Interviewer: The target is a bacterial pyrimidine dimer DNA glycosylase: MRLWHEKLLPHLPRQQLLGQHRECCALRGNSWGKPHSVVNYVFGYSRERLWSYHVRVMNEMERRGYRADRVWLDPGYRGKAATPFEPDWNEIQRLKEECVSSFVYPEHNDEYLAECLENLRSKEIIITIS

The starting minibinder is: PSEEEIEEIAVKEFKEILKKYKPSGNLKALINAFEAIIKEYSDYPEFAEKIQELIEDIAYGDFEDFDEIVAFAEFVLD

The predicted pose of the binder on its target:
């Protein structure tokens, strides 16, 4: 699994956007903390930071008229089979302030954007960022 | 039966397929089995599209191993 560069979210085809939602759900649940070559940096940050990124995915889905299950708006929700956790609301407030002027993940830099675009190109998906 | 009841029955069948192929790790066989079963649900095109999207996720996604694919698919089917 990978998180697309946050800048790409408005431009992803339907399949990649909905796939990202499903991947975020899995990462918040059963896939959290499992070693991974591409998303390993995510586990070095809070679960609330992943939720903040997932909110951006769900917001783009809603803008396009796609419906996400509203339970995923709860930062502590981990799917039906996993125990929810109590969110750190101070962390959530800090993330809101931090992300006004930056992407949710610092790793989502220009080099990562190029990496994501190349991955999409290998799937014959061409995205032009203006 | 309602579309929801048909989907519940189908989800159980897809989960049994995941269980069957988990020991071997044969991704092509798993995908072929999913594709064969989804043909039986042609009268439920919205559900069939959802499963086709799952098939594409596991076929072309960046997964570390087959256990991650199975865990992902089980999670999505719930």
């Amino acid at each position: 699994m990978r998180l697309w560069h946050e800048k790409l979210l408005p431009h992803l085809p339907r399949q990649q956007l909905l796939g990202q939602h499903r991947e975020c759900c899995a990462l918040r649940g059963n896939s959290w903390g499992k070693p991974h070559s591409v998303v390993n940096y995510v586990f070095g940050y809070s679960r609330e930071r992943l939720w903040s990124y997932h909110v951006r995915v769900m917001n783009e889905m809603e803008r396009r008229g796609y419906r996400a299950d509203r339970v995923w708006l709860d930062p502590g929700y981990r799917g039906k089979a996993a125990t929810p956790f109590e969110p750190d609301w101070n962390e959530i407030q800090r993330l809101k302030e931090e992300c006004v002027s930056s992407f949710v993940y610092p790793e989502h830099n220009d080099e990562y954007l190029a990496e994501c675009l190349e991955n999409l190109r290998s799937k014959e998906i061409i995205i032009t960022i203006s | 039966p309602s579309e929801e009841e048909i989907e519940e029955i189908a989800v159980k069948e897809f989960k049994e397929i995941l269980k069957k192929y988990k020991p071997s790790g044969n991704l092509k066989a798993l995908i072929n089995a999913f594709e064969a079963i989804i043909k039986e649900y042609s009268d439920y095109p919205e559900f069939a599209e959802k499963i086709q999207e799952l098939i594409e996720d596991i076929a072309y996604g960046d997964f570390e191993d087959f256990d991650e694919i199975v865990a992902f698919a089980e999670f999505v089917l719930d």

Designer: All structures and mutation effects here come from computed predictions, not measurements.

Interviewer: Judge the first trial, the binder's E56F and F72L variant: does binding to the target drop?

Designer: Yes, predicted binding drops. On binder helix 4, F72 rests against target M1, R22, E23 and A26, whereas leucine reaches only R22. Position 56, on helix 3, meets target Q15 with either side chain. Losing the broad ring at 72 is the likelier cause, though the mutations aren't separated.

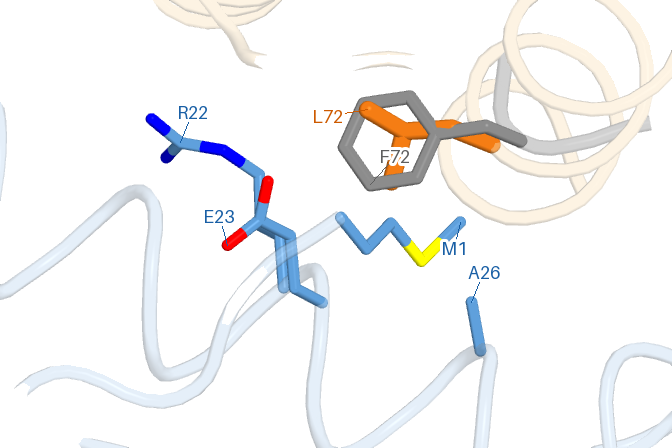
F72L beside target M1, R22, E23 and A26, with the old side chain gray, the new one orange and target residues blue. Dashes in these pictures mark polar contacts in a single prediction; the text follows the consensus of the predictions, so the two can differ.

Interviewer: How does F63L with V76D alter the way the binder recognises the target?

Designer: Predicted recognition worsens sharply. Binder F63, in a loop, lies against target M1, and V76, on helix 4, against target R22. The variant has no reliable placement, so I can't describe new contacts. Aspartate might seem to suit arginine, but charge can be costly where a nonpolar group was packed.

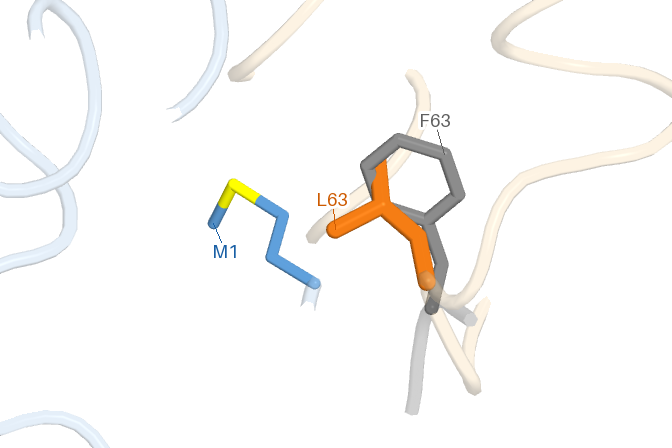
F63L overlaid on the parent's pose, beside target M1.

Interviewer: Is V76L a neutral change as far as binding goes?

Designer: No, it's predicted to be beneficial, and it joins the parent sequence. Leucine, like valine, touches target R22. Binder E53 now packs against that arginine too, while binder D57 loses its hydrogen bond to target Q15. The longer nonpolar side chain may fit better along the arginine's hydrocarbon stem.

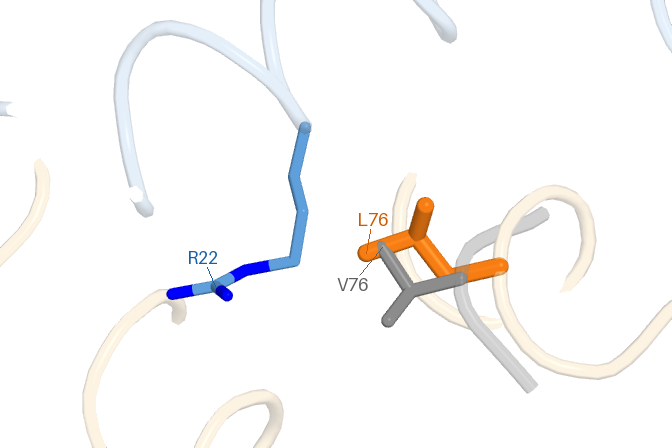
V76L beside target R22.

Interviewer: I need a binder at least as good as the parent sequence. Does F72I clear that bar?

Designer: No, its predicted binding falls far short. Isoleucine keeps target M1 and E23 but gives up R22 and A26, and nearby binder F75 loses target G29 and N30. As with leucine, a smaller aliphatic side chain seems unable to span the surface that the flat ring covers.

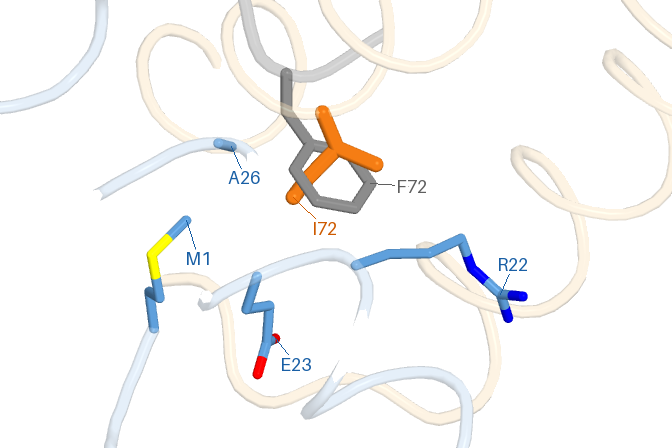
F72I among target M1, R22, E23 and A26.

Interviewer: Judge F63T with E68D: does binding drop?

Designer: Yes, it's predicted to drop steeply, leaving no trustworthy pose. In the parent, binder F63 and helix 4's E68 both touch target M1, and E68 hydrogen-bonds to M1's backbone and to target H36. Shortening both side chains may undermine that cluster, but I can't apportion the blame.

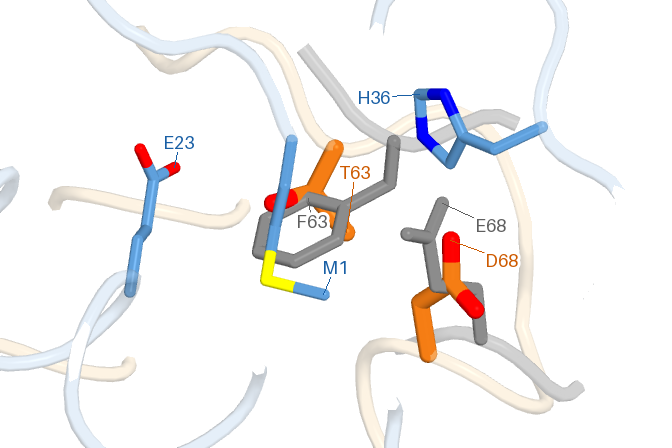
E68D and F63T superimposed on the parent's pose, with target M1, E23 and H36.

Interviewer: What does E68K alone do to recognition?

Designer: Modelled recognition gets much worse, and the binder's position becomes uncertain. Glutamate can accept hydrogen bonds from the target's M1 backbone and H36. Lysine's side chain cannot accept them and reverses the charge, which probably suits the target's amino terminus poorly.

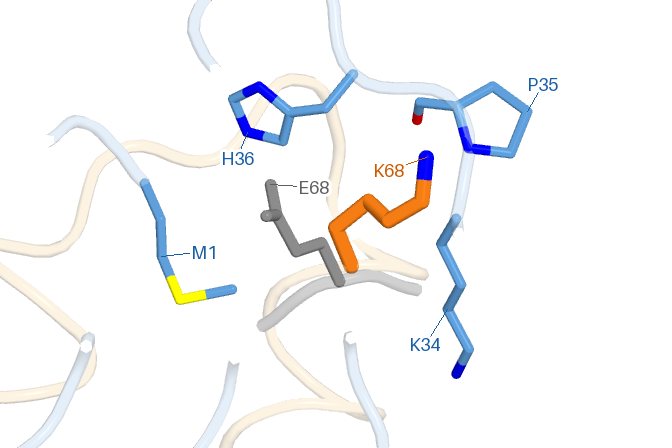
E68K overlaid on the parent's pose, near target M1, K34, P35 and H36.

Interviewer: Is E49K with E68D neutral for binding?

Designer: No, it's computed to be highly detrimental. On binder helix 3, E49's salt bridge to target R14 gives way to two positive charges close together. Binder D68 keeps the hydrogen bond to target H36 but, being one carbon shorter, apparently can't reach M1. Repulsion and lost reach could both contribute.

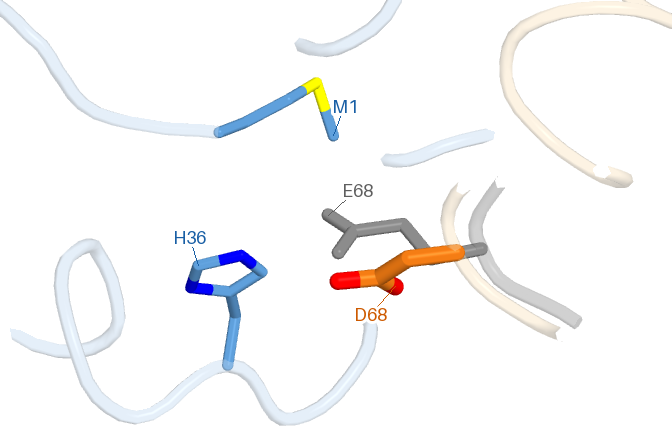
E68D with target M1 and H36.

Interviewer: Does E68D with F75V at least match the parent sequence?

Designer: No, it falls far below in the prediction, with no dependable pose. Binder F75, on helix 4, nestles among target C25, A26, G29, N30, W72, R78 and G79. Valine probably leaves much of that pocket empty, although the shortened acid at 68 may also cost something.

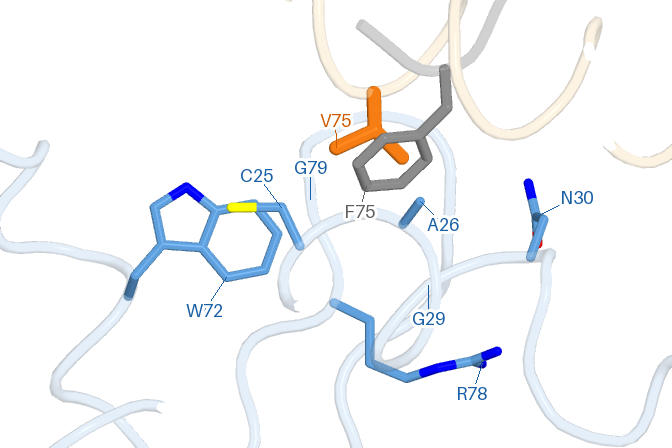
F75V among target C25, A26, G29, N30, W72, R78 and G79.

Interviewer: Judge the E49D and E56D variant: does binding drop?

Designer: Yes, modelled binding drops, although both charges are preserved. Binder D49 loses the salt bridge to target R14, while position 56 only grazes target Q15 before and after. Binder E53 also loses its salt bridge and packing with target R22, so part of the damage may be indirect.

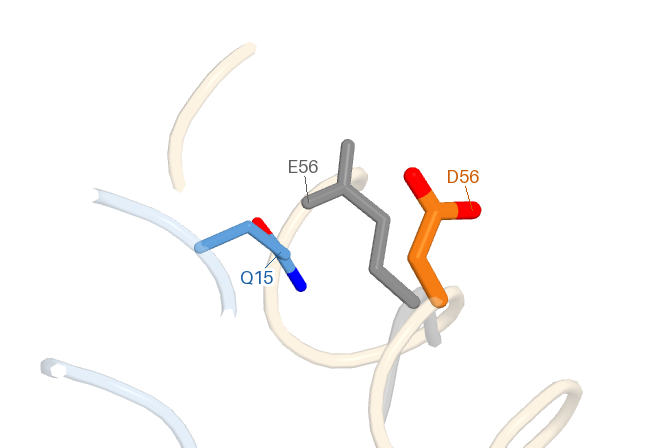
E56D beside target Q15.

Interviewer: How do D62Q and F75S together affect recognition?

Designer: It's predicted to deteriorate badly, and no convincing complex emerges. In the binder's loop, D62 forms salt bridges with target R2 and K123, a hydrogen bond with N119 and a backbone pairing with M1. Neutral glutamine can't make salt bridges, and serine is tiny for the pocket around position 75. Either loss might suffice.

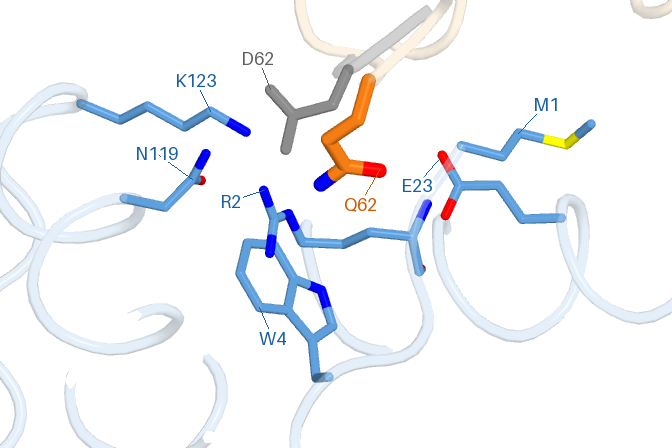
D62Q placed on the parent's pose, with target M1, R2, W4, E23, N119 and K123.

Interviewer: Is F75I by itself a neutral change?

Designer: No, it's strongly detrimental to predicted binding, and the binder can't be placed reliably. Isoleucine is still hydrophobic, so that property alone isn't enough. The pocket by target A26, G29 and W72 seems to need phenylalanine's length and flat shape.

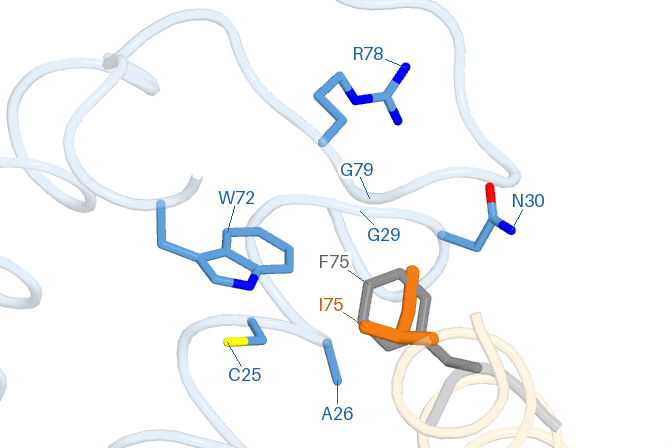
F75I among target C25, A26, G29, N30, W72, R78 and G79.

Interviewer: With the parent sequence as the bar, does E64K plus D78V clear it?

Designer: No, it's predicted to fall short. The binder's loop residue E64 hydrogen-bonds to the backbone and side chain of target S37, whereas lysine bonds to target P35's backbone. At the binder's end, valine sits more fully against target K80 and A81 than aspartate does. That added packing may not make up for losing S37.

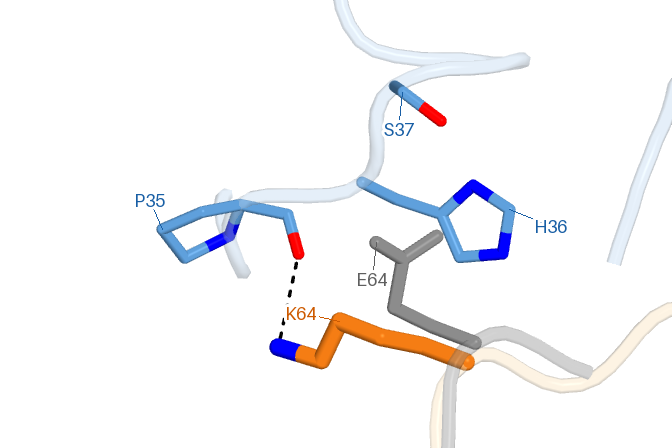
E64K near target P35, H36 and S37.

Interviewer: Judge A71G with F75H: does binding drop?

Designer: Yes, computed binding drops a long way. Histidine keeps target C25, A26 and G29 and hydrogen-bonds to C25's backbone, but loses N30, W72, R78 and G79. Binder position 71 loses its backbone hydrogen bond to target N30 and merely brushes S31. A polar ring may suit the pocket poorly, and glycine may loosen helix 4.

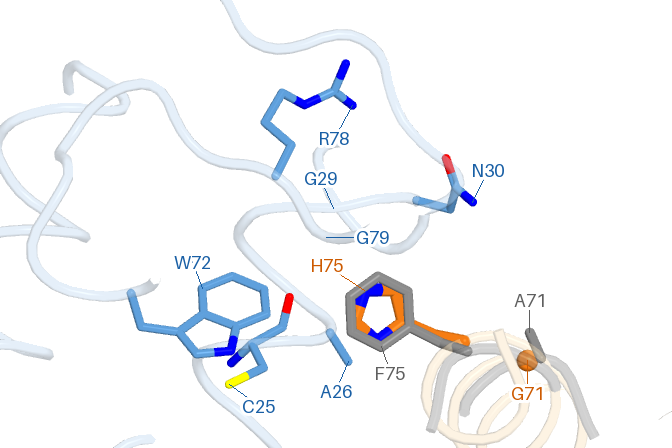
F75H and A71G with target C25, A26, G29, N30, W72, R78 and G79.

Interviewer: How does E64G alter recognition?

Designer: Recognition worsens in the prediction. Glycine makes only glancing contact with target M1 and S37, and the hydrogen bonds to S37 disappear. Lysine loses them too, which suggests that they help hold this binder loop in place. Glycine's flexibility could add to the cost.

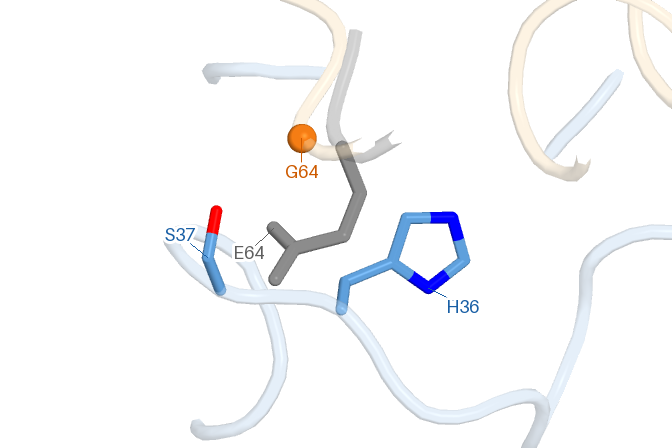
E64G beside target H36 and S37.

Interviewer: Is the E68H and F75T pair neutral?

Designer: No, it's expected to harm binding greatly. Binder H68 lies against target H36 and bonds to the backbones of K34 and P35, abandoning M1. Binder T75 touches target A26 and hydrogen-bonds to N30, leaving the rest of the pocket. Binder D62's salt bridge to target R2 also goes. The new hydrogen bonds appear to be poor compensation.

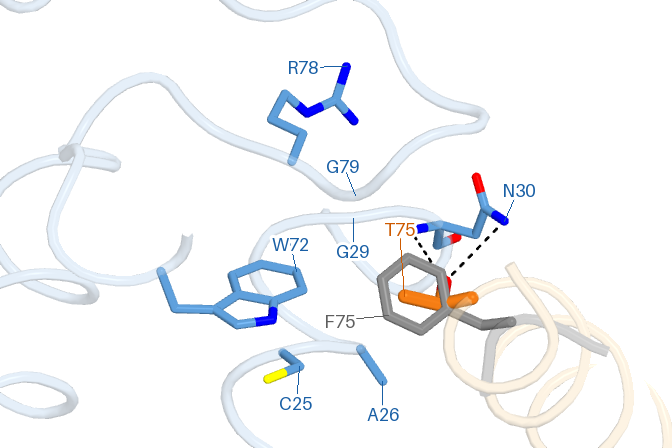
F75T among target C25, A26, G29, N30, W72, R78 and G79.

Interviewer: I need something no worse than the parent sequence. Does Y60F with G61L qualify?

Designer: Yes, it surpasses it in predicted binding, and both mutations carry forward. On binder helix 3, position 60 trades a backbone hydrogen bond with target K123 for packing against target Q15. In the loop, G61 has no consistent contact, while leucine reaches target G19 and E23. Binder D57 also gains packing with target R22. Covering more surface plausibly helps, but neither mutation can take sole credit.

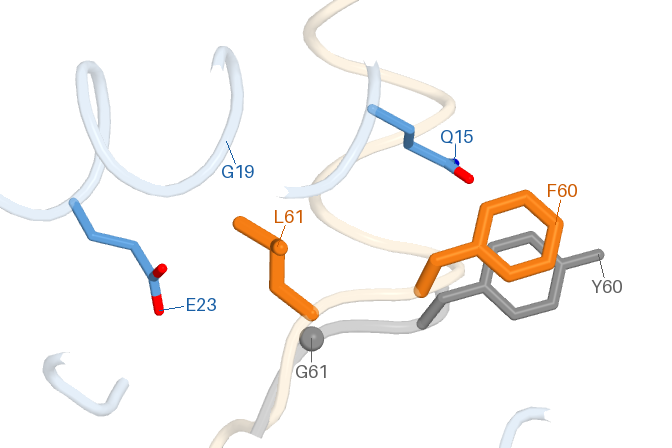
Y60F and G61L with target Q15, G19 and E23.

Interviewer: Judge A29G with A71W: does binding drop?

Designer: Yes, it's predicted to fall heavily. Position 29, on binder helix 2, has no lasting target contact either way. At 71, the backbone hydrogen bond to target N30 is replaced by tryptophan lying against target K34. Glycine could weaken the fold, or the bulky ring could disturb how helix 4 sits.

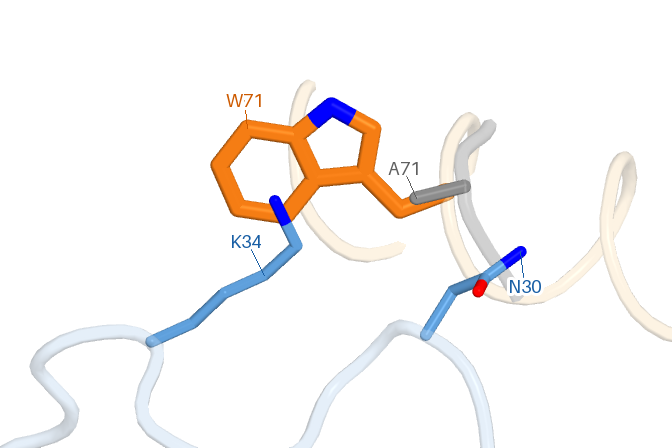
A71W beside target N30 and K34.

Interviewer: How does A71W on its own change recognition?

Designer: Predicted recognition is again far worse, so the damage doesn't require A29G. The same exchange of target N30 for K34 occurs. Since the glycine variant also loses the N30 bond, I infer that this position suits a residue that is both small and helix-favoring.

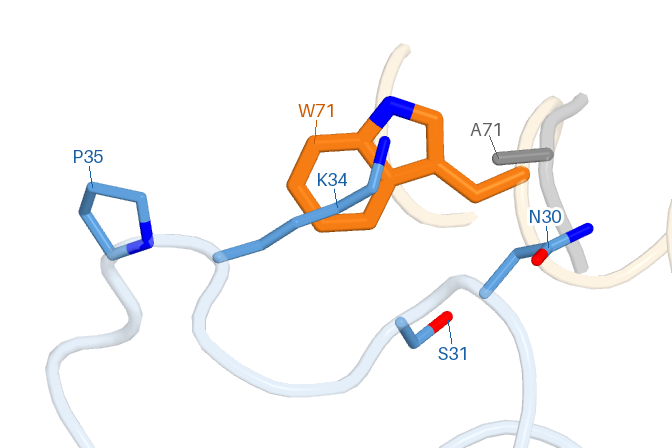
A71W with target N30, S31, K34 and P35.

Interviewer: Is E49I a neutral change for binding?

Designer: Yes, it's predicted to be about neutral, and the parent sequence stays. Isoleucine gives up the salt bridge to target R14 and finds no regular partner, so that bridge looks dispensable. The earlier losses with E49K and E49D may therefore reflect their companion mutations or effects such as lysine's repulsion.

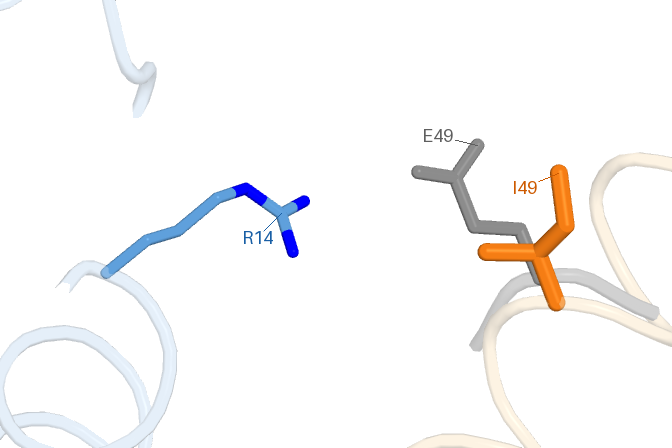
E49I beside target R14.

Interviewer: Which design is best overall?

Designer: The one carrying V76L, Y60F and G61L. Its interface is confidently modelled, and its predicted binding is far better than the starting design's: PSEEEIEEIAVKEFKEILKKYKPSGNLKALINAFEAIIKEYSDYPEFAEKIQELIEDIAFLDFEDFDEIVAFAEFLLD

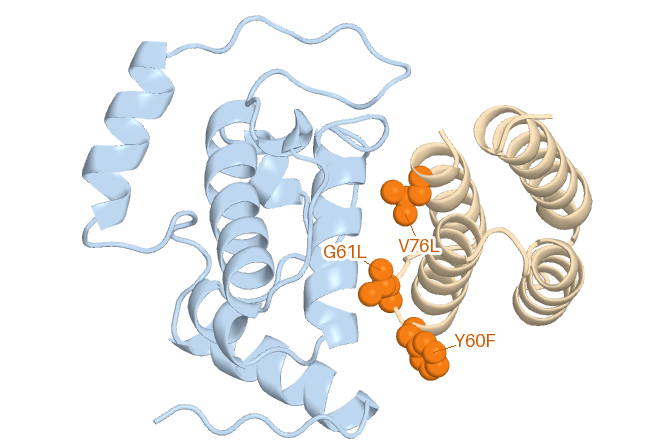
The final complex, with the target pale blue, the binder pale orange and side chains that differ from the start as orange spheres.

Interviewer: What does this target want from a binder?

Designer: The predictions favor two phenylalanines on binder helix 4: F72 across target M1, R22, E23 and A26, and F75 in the pocket by target G29 and W72. Beside them, they favor a small alanine at 71 and leucine at 76 against target R22. Binder F60 and L61, as a pair, extend the packing to target Q15, G19 and E23.

Around that core they favor acidic side chains. Binder E68 hydrogen-bonds to target M1 and H36, and binder E64 to target S37. Binder D62 pairs with target R2 and K123, and binder E53 and D57 with target R22, though no trial isolates those three. Binder position 49 tolerates isoleucine.

They disfavor shrinking either key phenylalanine, putting tryptophan at 71, reversing the charge at 68 and removing the side chain at 64.